Engineer: The target is an XRE family DNA-binding transcriptional regulator from Sphingobacterium. Its site is mostly helical, with hydrophobic side chains among polar ones.

Target sequence: MKIGNTIKGLRKSQGLNQSELSEKAGITQTALSQIEGNKKFPSQNTLEAISAALGVTNAAIYIMSATVDDVPAENRETFKKVYPSLKNMLEELFIS

Starting 86-residue minibinder: SDKEIKELVKENNKLVEKFAEKFGLKVVPAGEGGLSLEVDPSSKNYPINRLMLSLIDEFFRFLEEKDVKKLKKIVKMYEIVVLLFV

Folding the sequences together gives this model.
């Protein structure tokens, strides 16, 4: 699960550079760069700060980041069929 | 209604226990008869376990608000997570 790609995508969709998001989240730009590059997995507190600054929940970031590679091989076809519904539920509950 | 909320708490607990059994996680009480998970940051499954725990945290937030519509949706999301990852 590469949550850094999701964070970067959300940041860019809001027109923020790394300096702006890192300042809003109260972390260093270097820490944000490592997280977005998937070089470092953020702590719980760091992810909460980033998600709050982006206006989403931690759950939203995790759900948006999951791929077929994150599920057992026998469930991959089911993932493709049902995961879009999970993302829609996410958008209704957690992304304003 | 209070009856619907009690049933949703029971369904939350069933799904939490099923997830915990698969991933070898400790089930912990979280108030109002509800269950949550203890997760291990050193586990290779930590991101998947955090996904489920994040949904559980939202369940208890909606439970405090008594928002039955949101509670029903989050339980459906649990069912999908259990279906896919368990």
């Amino acid at each position: 699960m590469k949550i850094g790609n999701t964070i970067k995508g959300l940041r860019k969709s809001q027109g923020l550079n790394q300096s702006e998001l890192s300042e809003k989240a109260g972390i260093t730009q270097t820490a944000l760069s490592q997280i977005e590059g998937n070089k470092k997995f953020p702590s719980q507190n760091t992810l909460e700060a980033i998600s709050a600054a982006l206006g989403v929940t931690n759950a939203a970031i995790y759900i948006m980041s999951a791929t077929v590679d994150d599920v057992p091989a026998e469930n991959r076809e089911t993932f493709k069929k049902v995961y879009p519904s999970l993302k829609n539920m996410l958008e209704e509950l957690f992304i304003s | 209604s209070d009856k619907e909320i009690k049933e949703l708490v029971k369904e939350n607990n069933k799904l939490v226990e099923k997830f915990a059994e698969k991933f070898g996680l400790k089930v912990v009480p979280a108030g109002e008869g509800g269950l949550s998970l203890e997760v291990d940051p050193s586990s290779k499954n930590y991101p998947i376990n955090r996904l489920m725990l994040s949904l559980i945290d939202e369940f208890f937030r909606f439970l405090e608000e008594k928002d039955v519509k949101k509670l029903k949706k989050i339980v459906k999301m649990y069912e999908i997570v259990v279906l896919l990852f368990v």

Analyst: All structures and binding outcomes here are computed predictions, not measurements.

Engineer: In round one, can Y46R/P47K/L83D/L84I out-bind the starting design?

Analyst: No, a tie is predicted, so the start remains the current lead. On binder helix 2, K47 gains a hydrogen bond to the target's M1 backbone, while R46 only grazes target F41. On helix 3, D83 loses target T78, and I84 trades target T78 and Y83 for V71. Gains and losses may cancel.

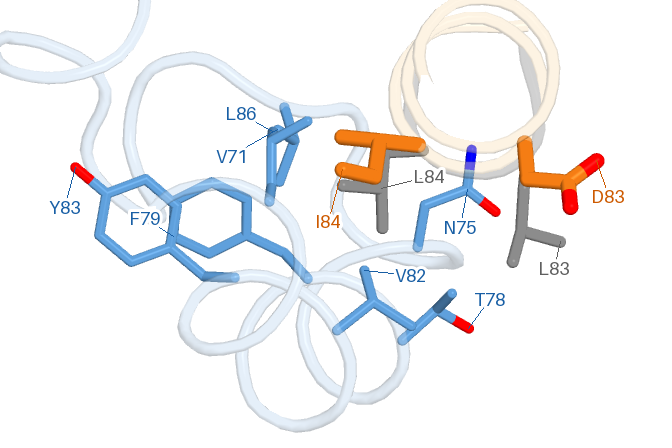
L84I and L83D near target V71, N75, T78 and F79, with old side chains gray, new ones orange and target residues blue. Dashes in these pictures mark polar contacts in a single prediction; the discussion ignores those that don't recur across predictions.

Engineer: Can I order L84F without worrying about losing binding?

Analyst: No, predicted binding drops sharply. Leucine nestles against target T78, F79, V82 and Y83, whereas the phenylalanine variant cannot be placed reliably. The ring may be too bulky for that space.

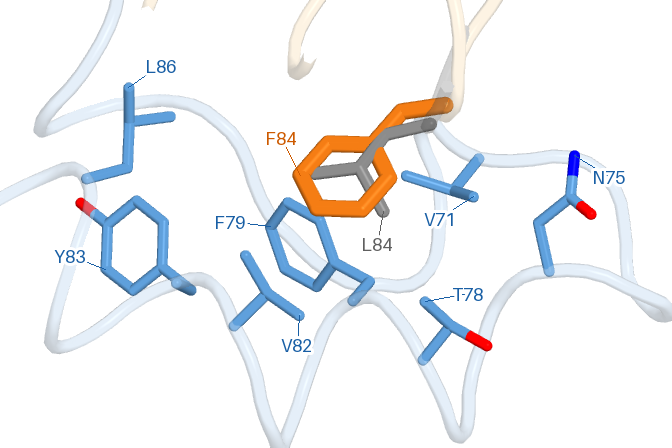
L84F with target T78, F79, V82 and Y83.

Engineer: Is P47R/K70L likely to harm binding?

Analyst: Yes, it is predicted to be harmful. R47 adds a hydrogen bond to the target's M1 backbone, and L70 on helix 3 meets target L93 as lysine does, so the contacts don't explain the decline.

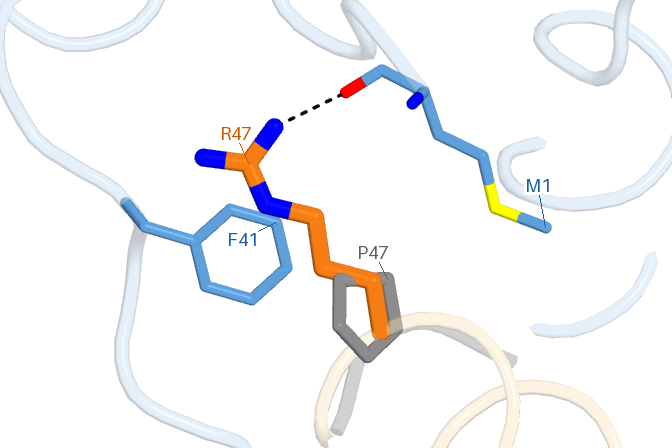
P47R beside target M1 and F41.

Engineer: Any binding penalty from L84A?

Analyst: None predicted, and no bonus either. Alanine gives up target T78, V82 and Y83 but keeps F79 and the backbone hydrogen bond to N75. Much of leucine's bulk seems dispensable.

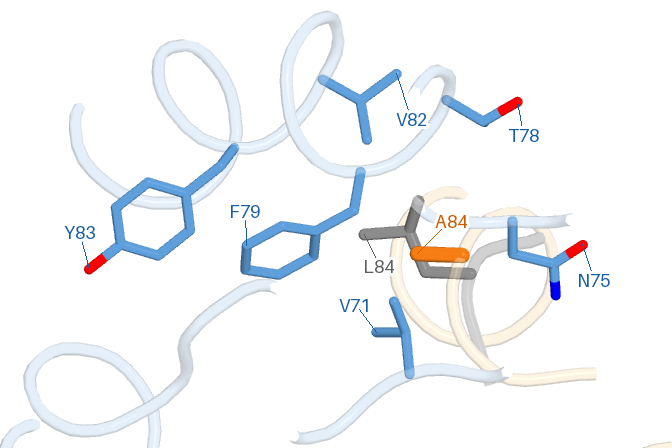
L84A with target N75, F79 and V82.

Engineer: If we introduce L51E, should we expect improvement?

Analyst: No, expect a steep decline. L51 on helix 2 lies against target Y62 and I63, and with glutamate no convincing complex emerges. Burying a charge against those hydrophobic side chains is probably costly.

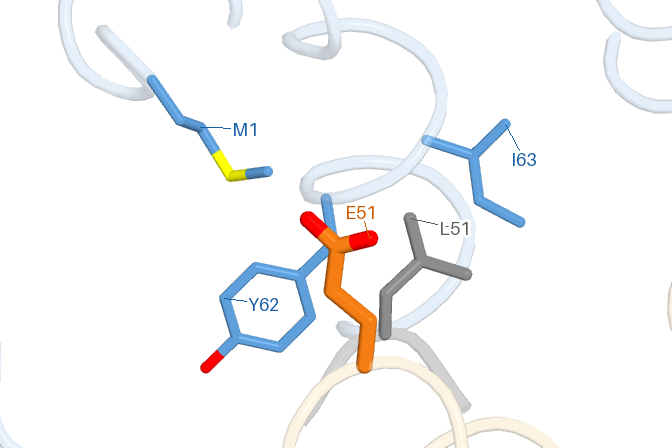
L51E near target M1, Y62 and I63.

Engineer: Can you tell me whether L51I/L83I improves or worsens binding?

Analyst: It worsens predicted binding. I51 keeps target Y62 and I63 and adds M1, but I83 only brushes target T78. Binder R50 also loses its hydrogen bond to target Q44, and binder S54 leaves target N58. Isoleucine's branching may disturb the fit, though neither substitution is isolated.

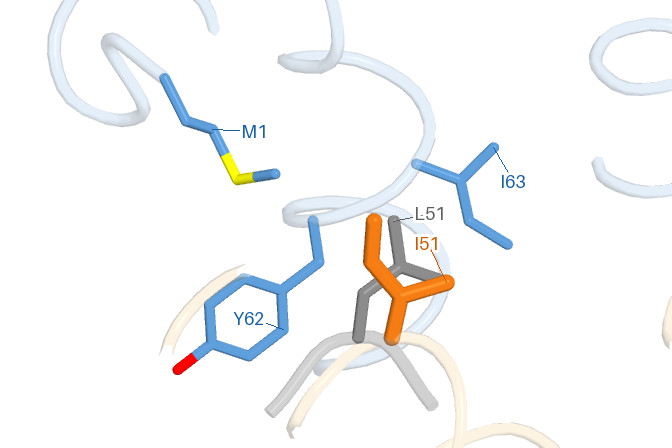
L51I near target M1, Y62 and I63.

Engineer: Can F23Y out-bind the current lead?

Analyst: Yes, it is predicted to, and it becomes the current lead. Neither residue at this helix 1 position holds a target contact, but binder L55 now reaches target I63. The effect may be indirect, through the binder's own packing.

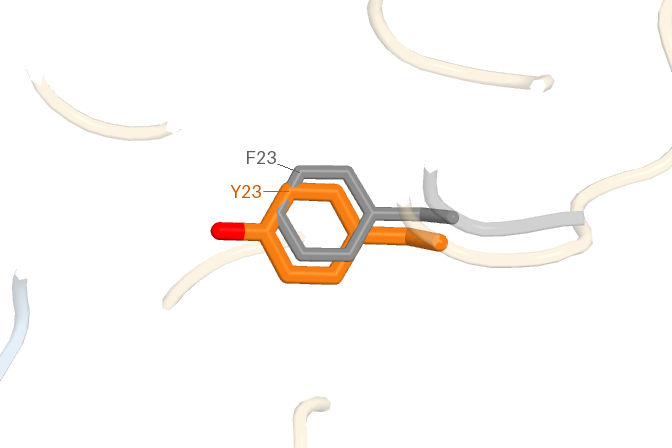
F23Y, with no target residue close enough to draw.

Engineer: Can I order K22E/K70G/I80V/F85Y without risking binding?

Analyst: No, binding is expected to drop. E22 on helix 1 loses a glancing contact with target P72. On helix 3, G70 scarcely reaches target L93, V80 keeps target L86 but loses V82, and Y85 retains target D70 and V71. Binder L51 and L55 also lose target I63. Thinner packing is a plausible cause, with no single culprit.

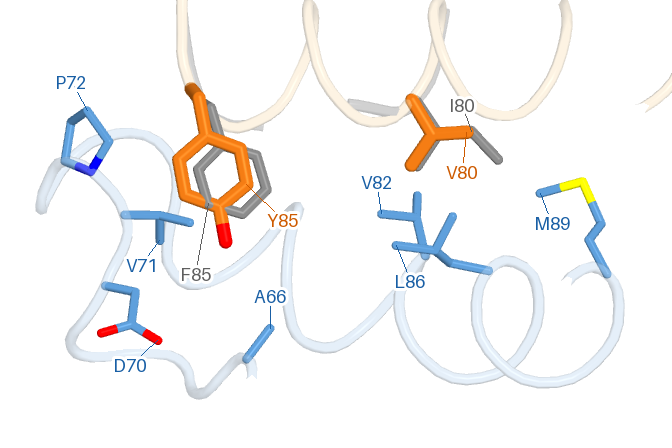
F85Y and I80V with target D70, V71, V82 and L86.

Engineer: Is D57K/L84I likely to be harmful?

Analyst: No, it is predicted to help, and both substitutions join the current lead. On helix 2, K57 forms a salt bridge with target E48, where aspartate has no lasting partner. I84 keeps target N75, T78 and F79 but loses Y83. Pairing opposite charges may help, but this round doesn't separate the two changes.

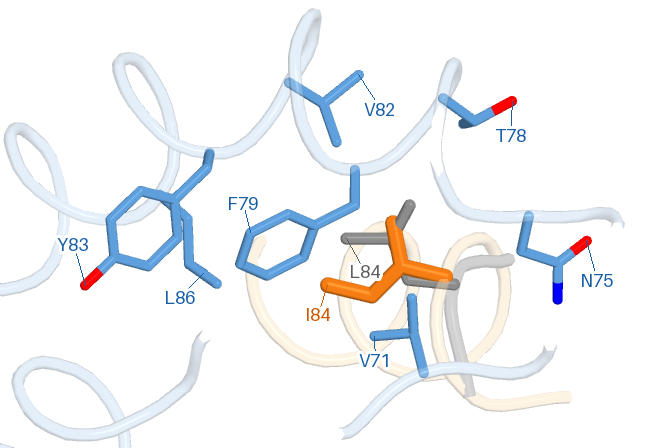
L84I with target N75, T78, F79 and Y83.

Engineer: Any penalty from Y46F/L51K/S54N/K76R?

Analyst: Yes, a large predicted penalty. The original residues touch target F41, N58, A59, Y62, I63 and M89, but the variant has no dependable bound arrangement. A charge at binder position 51 is suspect, as with L51E, although the other substitutions may contribute.

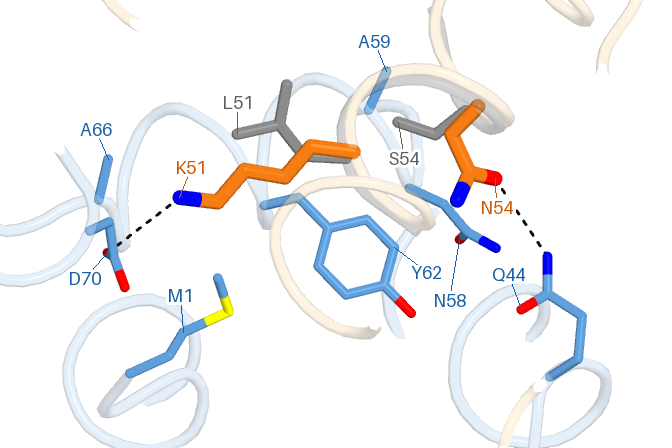
L51K and S54N near target N58, A59 and Y62.

Engineer: Should we expect the binder to improve with I74V?

Analyst: No, expect a decline. I74 on helix 3 rests against target F94, while valine only skims L93 and F94. Being one carbon smaller apparently leaves this hydrophobic patch poorly covered.

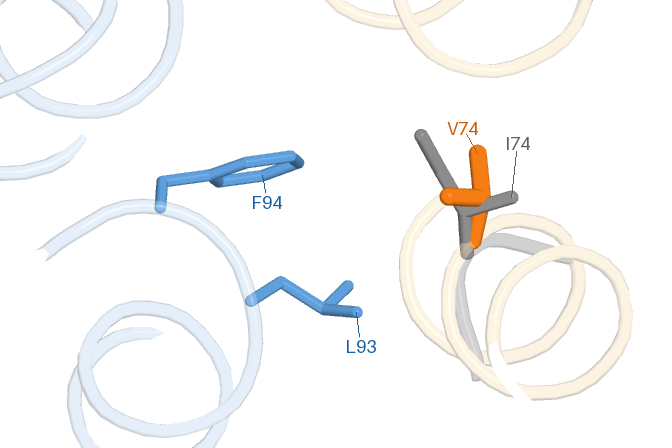
I74V beside target L93 and F94.

Engineer: Does R50M/I80M improve or worsen binding?

Analyst: It improves predicted binding, and both carry forward. On helix 2, M50 stays against target Q44 and Y62, giving up arginine's hydrogen bonds to them and to the P42 backbone, along with the F41 contact. M80 keeps target V82, L86 and M89 and adds S85. Flexible nonpolar chains may fit these surfaces better, though the credit belongs to the pair.

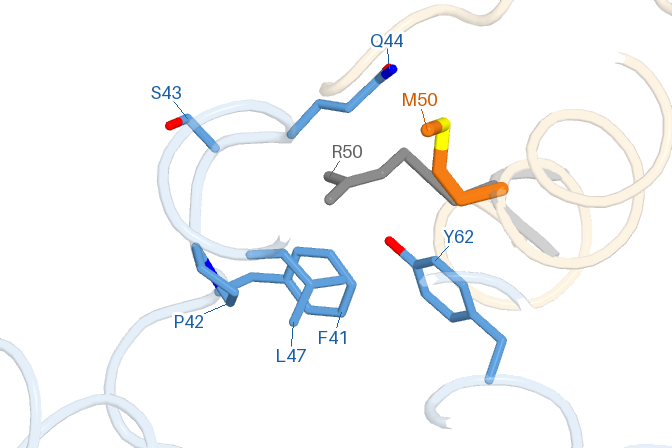
R50M with target F41, P42, Q44 and Y62.

Engineer: Can G34A/P47N/F62Y/Y78L out-bind the current lead?

Analyst: Yes, in the prediction it can, and all four are kept. N47 preserves proline's contacts with target M1 and F41 and adds a hydrogen bond to the M1 backbone. Binder Y62 keeps target L93 but loses F94. Positions 34, in a binder strand, and 78, on helix 3, have no lasting target contact before or after. The new bond alone is a doubtful explanation, since K47 and R47 form it in rounds that bring no gain.

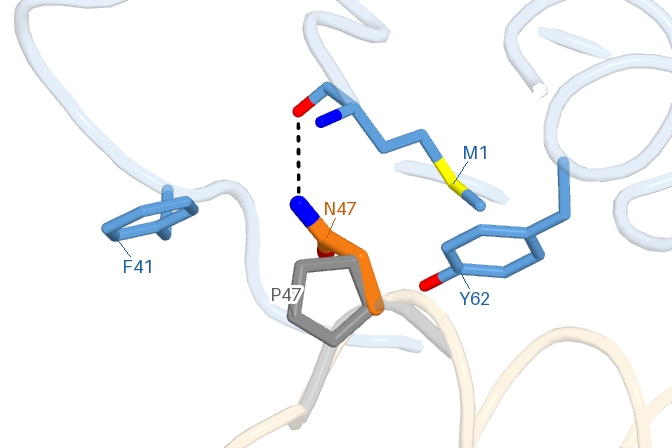
P47N near target M1, F41 and Y62.

Engineer: Can I order L8A without worrying about binding?

Analyst: No, expect a large drop. Neither leucine nor alanine at this helix 1 position engages the target, yet the interface shifts. Binder Y46 and N47 lose their hydrogen bonds to target Q44 and M1, and binder L55 moves from target I63 to A59. Gains such as binder K57 pairing with target E48 don't compensate. L8 may brace the fold behind the binding helices.

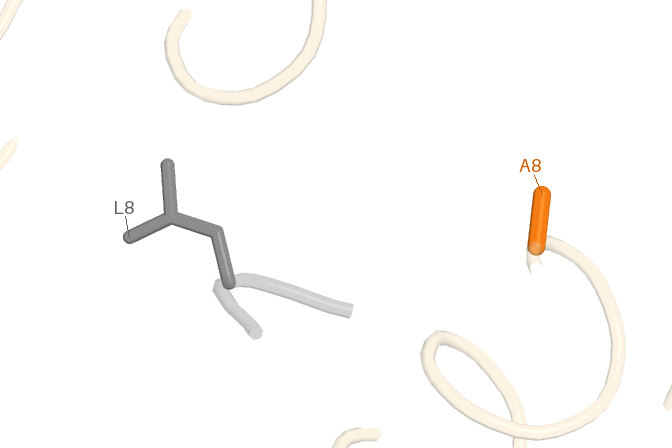
L8A, with the old binder laid onto the new pose and no target residue close enough to draw.

Engineer: Is E7K likely to harm binding?

Analyst: No, it is predicted to be neutral, and the current lead stays. Neither side chain at this helix 1 position has a stable target partner, which may be why reversing the charge matters little.

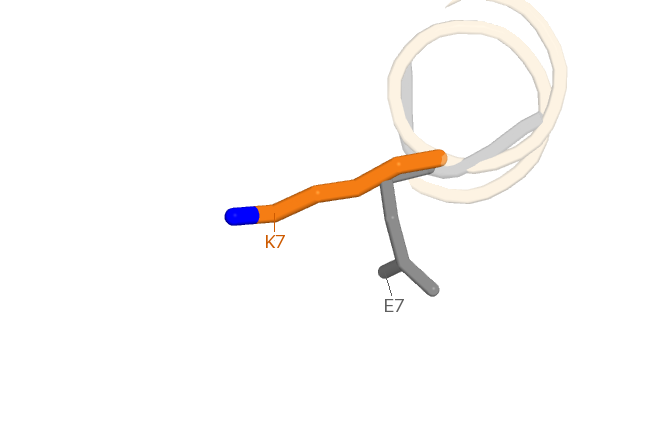
E7K, with no target residue near enough to show.

Engineer: Any binding penalty from E11K/S43D?

Analyst: None predicted, and no bonus, so neither is kept. Binder positions 11, on helix 1, and 43, in a loop, make no persistent target contact in either form.

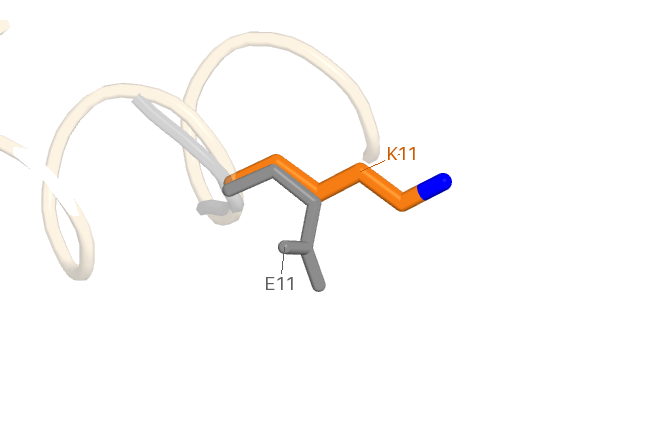
E11K, with no target residue near enough to show.

Engineer: Which design is best overall?

Analyst: The one carrying F23Y/G34A/P47N/R50M/D57K/F62Y/Y78L/I80M/L84I. It is predicted to bind far better than the start, with a confidently modelled interface.

Its sequence: SDKEIKELVKENNKLVEKFAEKYGLKVVPAGEGALSLEVDPSSKNYNINMLMLSLIKEFFRYLEEKDVKKLKKIVKMLEMVVLIFV

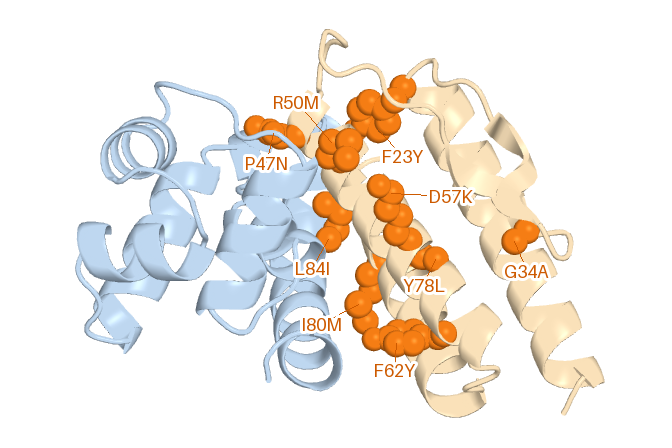
The whole final complex, with the target pale blue, the binder pale orange and side chains that differ from the start as orange spheres.

Engineer: What does this target want from a binder?

Analyst: The predictions favor two helices presenting a largely hydrophobic face. On binder helix 2, that means leucine at 51 against target Y62 and I63, flanked by nonpolar M50 and L55. Binder Y46 and N47 add hydrogen bonds to target Q44 and the M1 backbone.

On helix 3, they favor isoleucine at 74 against target F94, and methionines at 77 and 80 along the target's L86 and M89. Binder K73 supplies a salt bridge to target E92, and position 84 accepts alanine, leucine or isoleucine beside target F79. Away from the interface, they favor binder Y23 and keeping L8.

The changes they discourage in the binder are a charge at 51, phenylalanine at 84, and smaller side chains at 74 or 8. Preferences drawn from combined substitutions remain less certain than those from single ones.